Engineer: The target is an acyl-CoA thioesterase from Acidobacteriota, possibly one domain of it: MRNMLVNRKSIHIEWGDCDPGGIVYFPRYFEYCDACTNALFERAGLPKREMLETYGIAGIPLVESQARFFIPSRFGDTVVVESCVNKWGRSSFSVHHRLFRNDALAAEVVEKRVWVAPSRRKSKLFEGRAIPPAVKKRFSASADSKVTQK

The starting minibinder is: SRRSYRRERRRRLRLRRGQVLFEVQYREDGRVEEEALIADRAESPAVFRFIQARFGESLVAVRIVYDL

Backbone model:
Amino acid sequence: MRNMLVNRKSIHIEWGDCDPGGIVYFPRYFEYCDACTNALFERAGLPKREMLETYGIAGIPLVESQARFFIPSRFGDTVVVESCVNKWGRSSFSVHHRLFRNDALAAEVVEKRVWVAPSRRKSKLFEGRAIPPAVKKRFSASADSKVTQK
Amino acid sequence: SRRSYRRERRRRLRLRRGQVLFEVQYREDGRVEEEALIADRAESPAVFRFIQARFGESLVAVRIVYDL
């Protein structure tokens, strides 16, 4: 059983997030989840600006997003997003987001991202680079318990 | 069958530089149907609006694949 660091972030659905039928425009879910990925990384001690500088990378861009929709969210709803890194590759990783409305699973989003640096090849701007083991360790619950303070 | 044709057509879709693949699943007549399309990255906002307006609450899933 994997013991993963989990971040929780509340998102209030605003009128501007909704289509004329009163449900959230689905691209807003991806925007919410991008903010949640940043919050998860901050919880892991890797705020984006500092992470890029420390590890000499260009970023962690998305290569794929998948959303599943179970219950439409509407203006005035509060959605709690639970986020974790649930899969590690050599240079890629997946962030899993579960979006809850009143404790019911309303949507689920999986982001696939790549740890990239500027490419040495003239034909590419970026290339995947191996994720340091020390970075991966920051996303386990044991790391959270070691640094958790009240 | 039409479902086999759609699956084969989807497998032939290849991203070129600056393109985005959209795969959409939606409910129609009690069934989950699939469609796929490719567009330039700059067209993504228009594609999002089209998908939302066309499917709305019938959306089951959306998968977006980016070119790095």
């Amino acid at each position: 059983m994997r013991n993963m660091l989990v971040n929780r972030k509340s998102i209030h659905i605003e009128w501007g997030d909704c289509d004329p039928g009163g449900i959230v425009y689905f691209p807003r879910y991806f925007e919410y989840c991008d903010a949640c990925t940043n919050a998860l990384f901050e919880r892991a001690g890797l705020p984006k600006r500092e992470m890029l500088e420390t590890y000499g990378i260009a970023g962690i861009p998305l290569v794929e997003s998948q959303a599943r929709f179970f219950i439409p969210s509407r203006f005035g709803d509060t959605v709690v997003v639970e986020s974790c890194v649930n899969k590690w590759g050599r240079s890629s990783f997946s962030v899993h987001h579960r979006l809850f409305r009143n404790d019911a699973l309303a949507a689920e989003v999986v982001e696939k991202r790549v740890w990239v640096a500027p490419s040495r090849r003239k034909s590419k701007l970026f290339e995947g680079r191996a994720i340091p083991p020390a970075v991966k360790k920051r996303f386990s619950a044991s790391a959270d318990s070691k640094v958790t303070q009240k | 069958s039409r479902r086999s044709y759609r699956r084969e057509r989807r497998r032939r879709l290849r991203l070129r530089r600056g393109q985005v693949l959209f795969e959409v699943q939606y409910r129609e007549d009690g069934r989950v149907e699939e469609e796929a399309l490719i567009a330039d990255r700059a067209e993504s906002p228009a594609v999002f609006r089209f998908i939302q307006a066309r499917f709305g609450e019938s959306l089951v899933a959306v998968r977006i694949v980016y070119d790095l």

Analyst: Every structure and binding change here is a computed prediction, unconfirmed by measurement.

Engineer: What do Q52M, L59I, V65I and L68E do to the binder?

Analyst: They are expected to hurt badly. Gln52 originally hydrogen-bonds to target Asp19 and the Phe26 backbone, which methionine's side chain cannot replicate. This candidate cannot be placed reliably, so the cause stays uncertain.

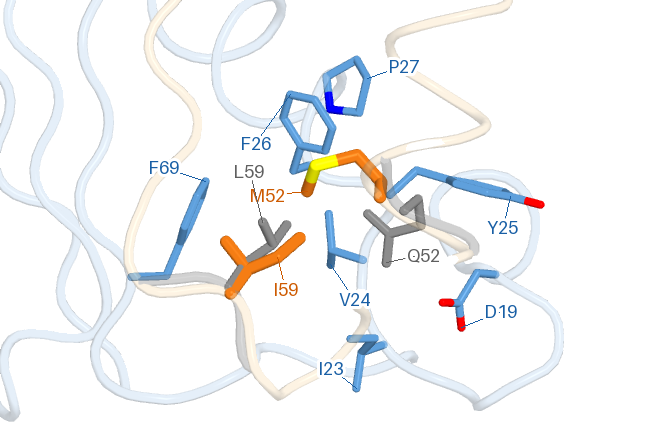
Q52M and L59I overlaid on the earlier pose near target Asp19, Phe26 and Phe69, with old side chains gray, new ones orange and target residues blue. Dashes in these pictures mark polar contacts in a single prediction; the discussion ignores those that don't recur across predictions.

Engineer: How about Q52Y, L59K, V60I and V62L?

Analyst: Predicted binding holds level. Tyr52 still hydrogen-bonds to target Asp19, and Lys59 lies against target Phe26 and Phe69, presumably using its hydrocarbon stem. Leu62 adds target Phe30, but binder Glu57 loses its salt bridge to target Arg74.

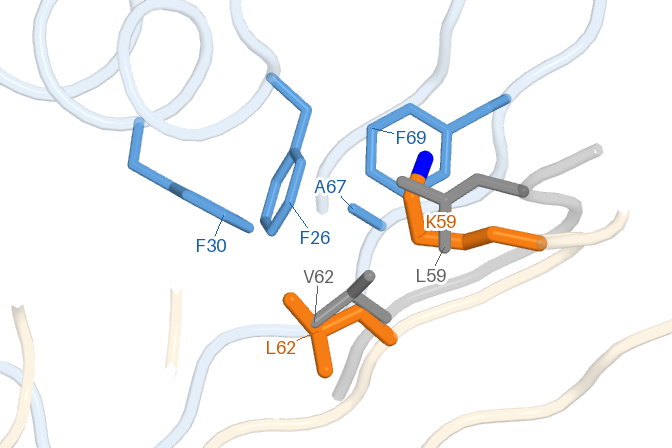
V62L and L59K with target Phe26, Phe30 and Phe69.

Engineer: And I51V, E57D, L59F and A61D?

Analyst: Expect these to hurt considerably. The shorter Asp57 loses the bridge to target Arg74, and Phe59 keeps target Phe26 but loses Phe69. Asp61 trades target Arg68 for a hydrogen bond to Gln66. No single mutation can be blamed.

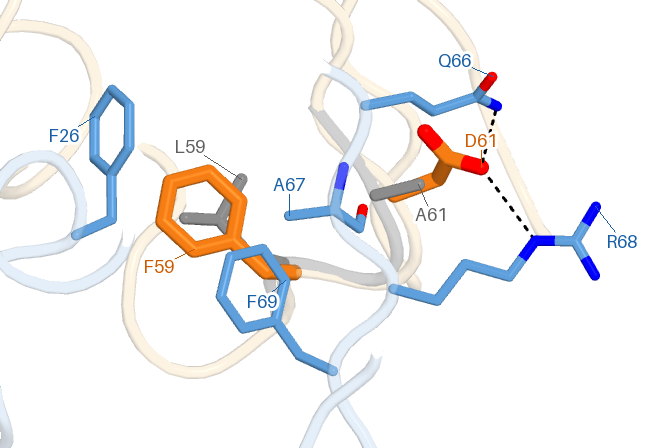
A61D and L59F with target Phe26, Gln66, Arg68 and Phe69.

Engineer: What about E33R with Q52H?

Analyst: This pair is expected to help and becomes the template. His52 preserves glutamine's hydrogen bonds to target Asp19 and the Phe26 backbone, while position 33 makes no lasting contact either way. A rigid polar ring may suit this aromatic-lined site, but the unchanged contacts don't explain the gain.

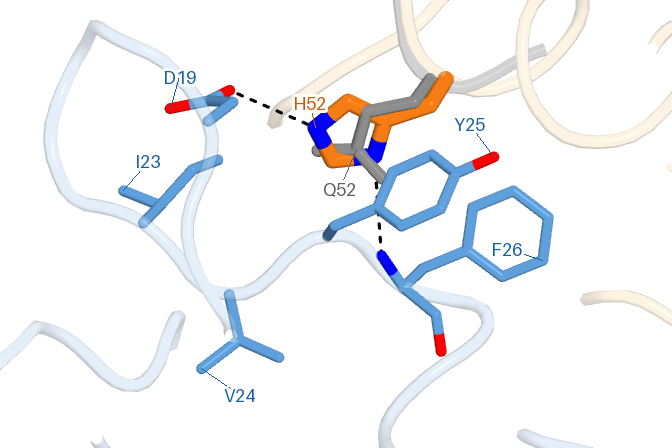
Q52H with target Asp19, Tyr25 and Phe26.

Engineer: Next, E57R and L68Y?

Analyst: Little change is expected. Position 57 switches salt-bridge partners, from target Arg74 to Asp19. Tyr68 hydrogen-bonds to the target's Leu62 backbone but gives up leucine's contacts with Pro61 and Val114. The exchanges may balance.

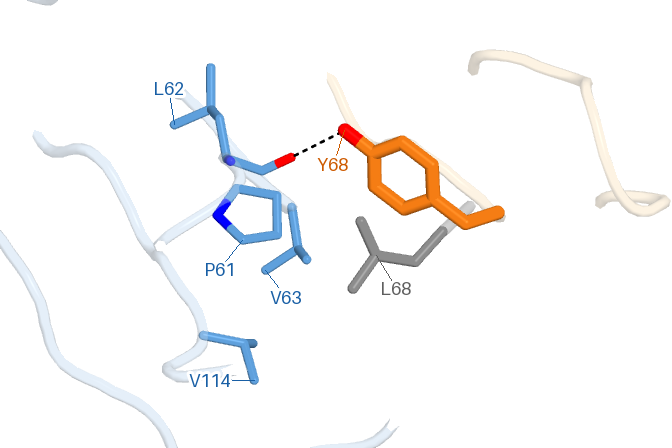
L68Y with target Pro61, Leu62, Val63 and Val114.

Engineer: What happens with Q25E, R63Q, Y66F and L68Q?

Analyst: They are expected to hurt severely. The binder shifts pose, with Glu25 and Gln63 engaging target Arg68. The salt bridge from position 63 to target Glu64 disappears, as does the backbone bond from 66 to target Val63, suggesting disrupted strand pairing.

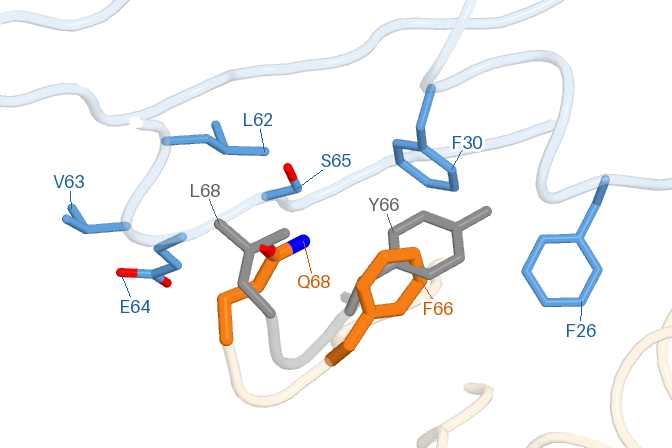
Y66F and L68Q near target Phe30, Leu62 and Val63, with the old binder overlaid on the new pose.

Engineer: Take Q25E, H52R, A61Q and R63M.

Analyst: The prediction is essentially unchanged. Arg52 forms a salt bridge with target Asp19 but drops the Phe26 backbone bond. Gln61 hydrogen-bonds to target Gln66 and Arg68. Met63 still rests against target Glu64, so that salt bridge appears dispensable here.

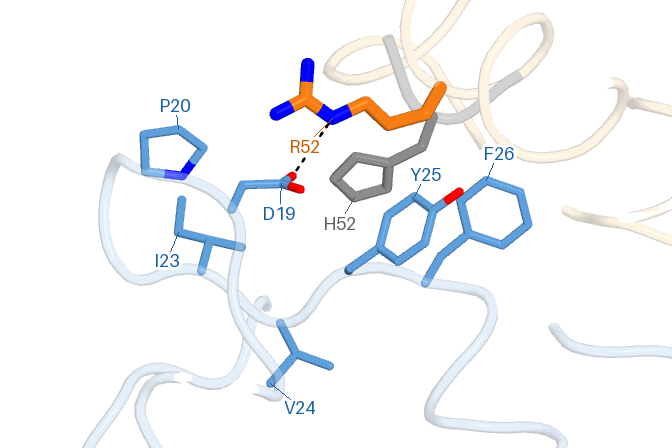
H52R with target Asp19, Tyr25 and Phe26.

Engineer: How do I51F and E57I fare?

Analyst: They are expected to neither help nor hurt. Phe51 meets target Phe26 as isoleucine does. Ile57 keeps target Pro72 but loses Ile23 and Arg74, so an acid at 57 seems optional.

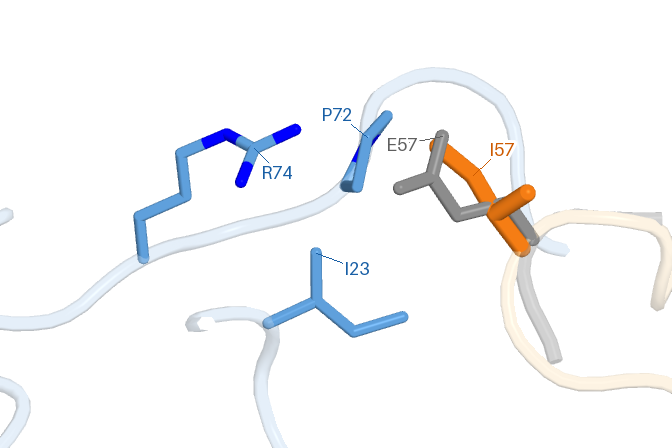
E57I with target Ile23, Pro72 and Arg74.

Engineer: And V60P, A61V, Y66L and L68R?

Analyst: That combination is expected to hurt. Proline lacks an amide hydrogen, and position 60 loses its backbone bond to target Phe69. Arg68 abandons leucine's hydrophobic patch of target Pro61, Val63 and Val114. Either loss could matter, whereas Leu66 retains tyrosine's contacts.

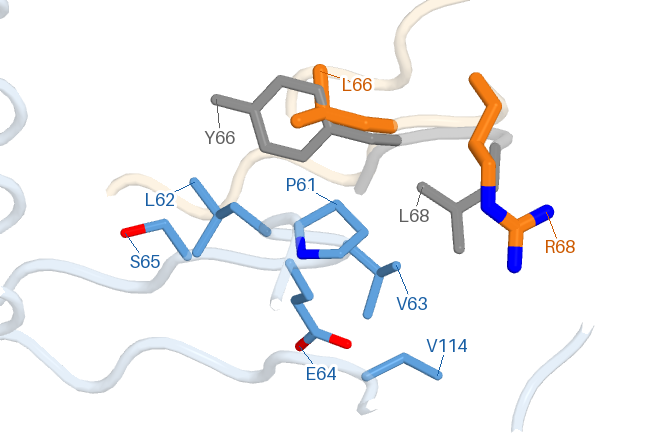
Y66L and L68R with target Pro61, Leu62, Val63 and Val114.

Engineer: What of L59W, A61W, Y66N and L68I?

Analyst: These are expected to hurt greatly. Asn66 keeps its backbone bond but no longer nestles against target Leu62 and Val63, a poor match for a small polar group. The other three retain their partners, although the tryptophans' bulk may also cost something.

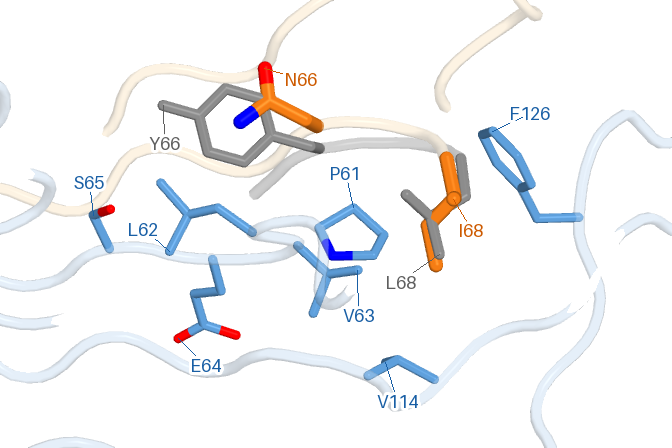
L68I and Y66N with target Pro61, Leu62, Val63 and Val114.

Engineer: Consider A61G and Y66F.

Analyst: Binding is predicted to stay about the same. Phe66 keeps tyrosine's contacts with target Leu62 and Val63, so the hydroxyl looks unnecessary. Gly61 only grazes target Arg68, apparently at little cost.

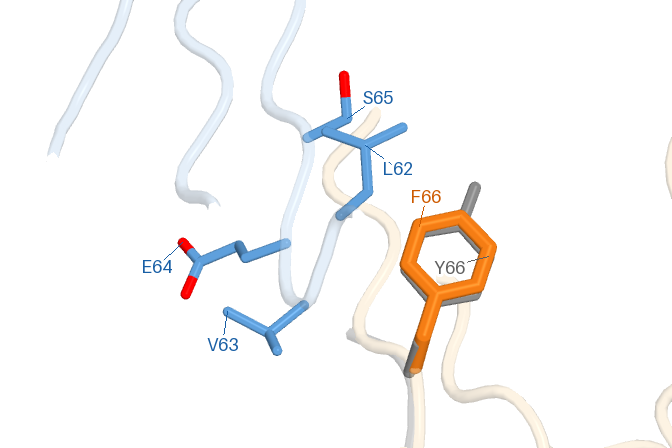
Y66F with target Leu62 and Val63.

Engineer: What about I51Y, R63Y, I64M and Y66N?

Analyst: They are expected to hurt heavily, and no dependable pose emerges. In the template, Ile51 and Ile64 touch target Phe26 and Phe30, respectively. Asn66 again accompanies a steep drop, though never on its own.

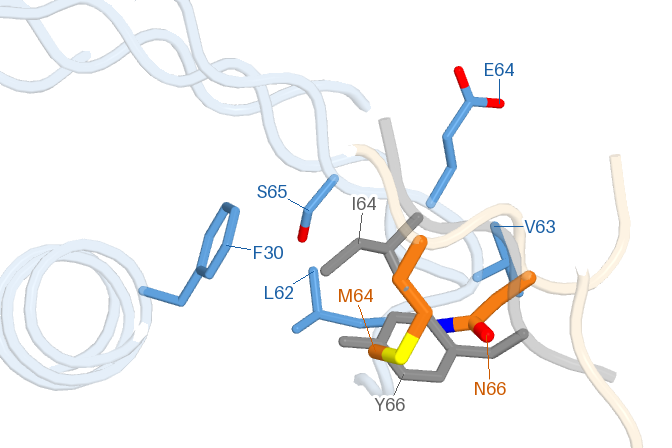
Y66N and I64M overlaid on the earlier pose near target Phe30, Leu62 and Val63.

Engineer: And R49Y with L59F?

Analyst: The pair is expected to hurt markedly. Tyr49 keeps the backbone bond to target Tyr25 and also leans against it, while Phe59 retains target Phe26 and Phe69. The contacts don't explain the drop, but every candidate with an aromatic at 59 fares badly, hinting at limited room.

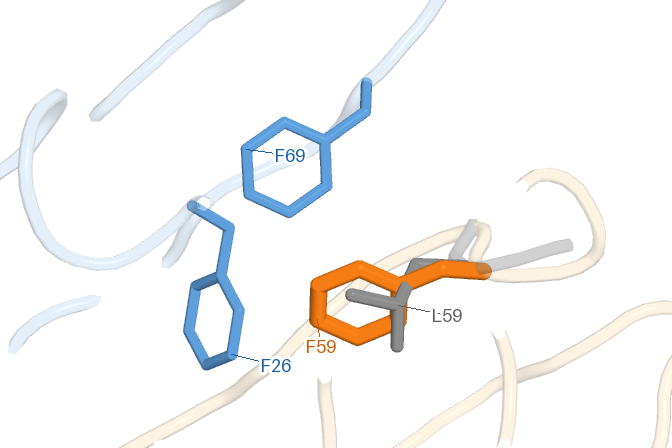
L59F with target Phe26 and Phe69.

Engineer: How about V62I and L68I?

Analyst: No real difference is expected. Ile62 preserves the backbone bond to target Ala67 and touches Phe30 as well as Phe26 and Phe69. Ile68 keeps only target Val63. These conservative swaps seem tolerated.

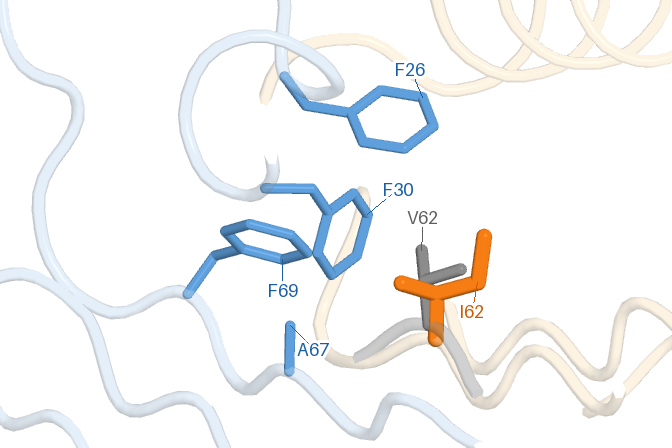
V62I with target Phe26, Phe30, Ala67 and Phe69.

Engineer: What do S44T, E57R, A61S and Y66I do?

Analyst: Together they are expected to help, and this becomes the template. Ile66, whose branched shape favors strands, keeps its backbone bond and contact with target Val63 but loses Leu62. Binder Phe48 and Val62 now reach target Phe30, while Ile64 leaves it for Ser65. Ser61 stays against target Arg68, and Thr44 makes no lasting contact. Arg57 sits near the like-charged target Arg74, so the gain may come from better packing, though no mutation is isolated.

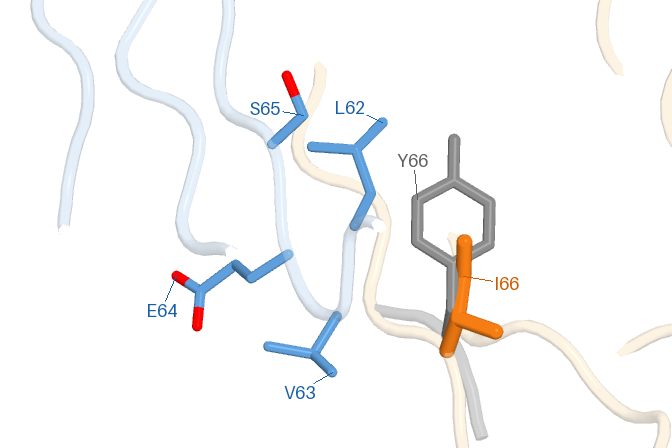
Y66I with target Leu62, Val63 and Ser65.

Engineer: And R49Q, I51F, R57N and I66A?

Analyst: These are expected to hurt sharply, leaving the pose unresolved. Asn57 would relieve the like-charge pairing, but Ala66 offers target Val63 far less hydrophobic surface, a possible cause.

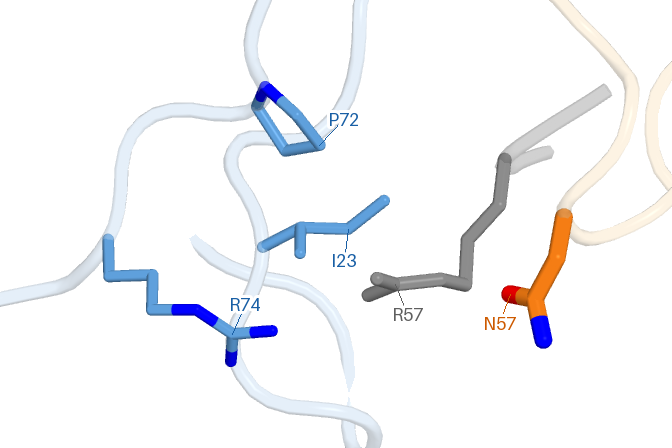
R57N overlaid on the earlier pose near target Ile23, Pro72 and Arg74.

Engineer: Which design comes out best?

Analyst: The template carrying E33R, S44T, Q52H, E57R, A61S and Y66I, which is predicted to bind better than the start through a confidently modelled interface: SRRSYRRERRRRLRLRRGQVLFEVQYREDGRVREEALIADRAETPAVFRFIHARFGRSLVSVRIVIDL

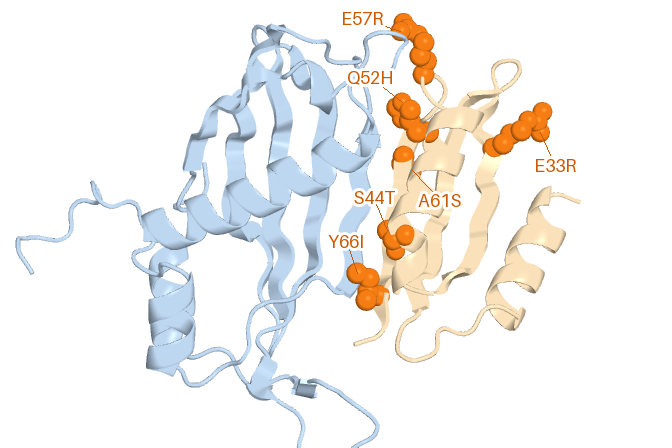
The final complex, with the target pale blue, the binder pale orange and changed side chains as orange spheres.

Engineer: What does this target want from a binder?

Analyst: The predictions favor a strand whose positions 60, 62, 64 and 66 make backbone bonds to target Phe69, Ala67, Ser65 and Val63. Beside it, hydrophobic Phe48, Ile51, Leu59 and Val62 cover the target's aromatic patch of Phe26, Phe30 and Phe69. Position 52 favors a hydrogen-bond donor for target Asp19, with histidine in the best design. Positions 66 and 68 suit sizeable hydrophobic side chains near target Val63, while 57 and 61 are more permissive.

Judging from combined mutations, the predictions disfavor proline at 60, aromatics at 59, asparagine or alanine at 66, and charged residues or glutamine at 68.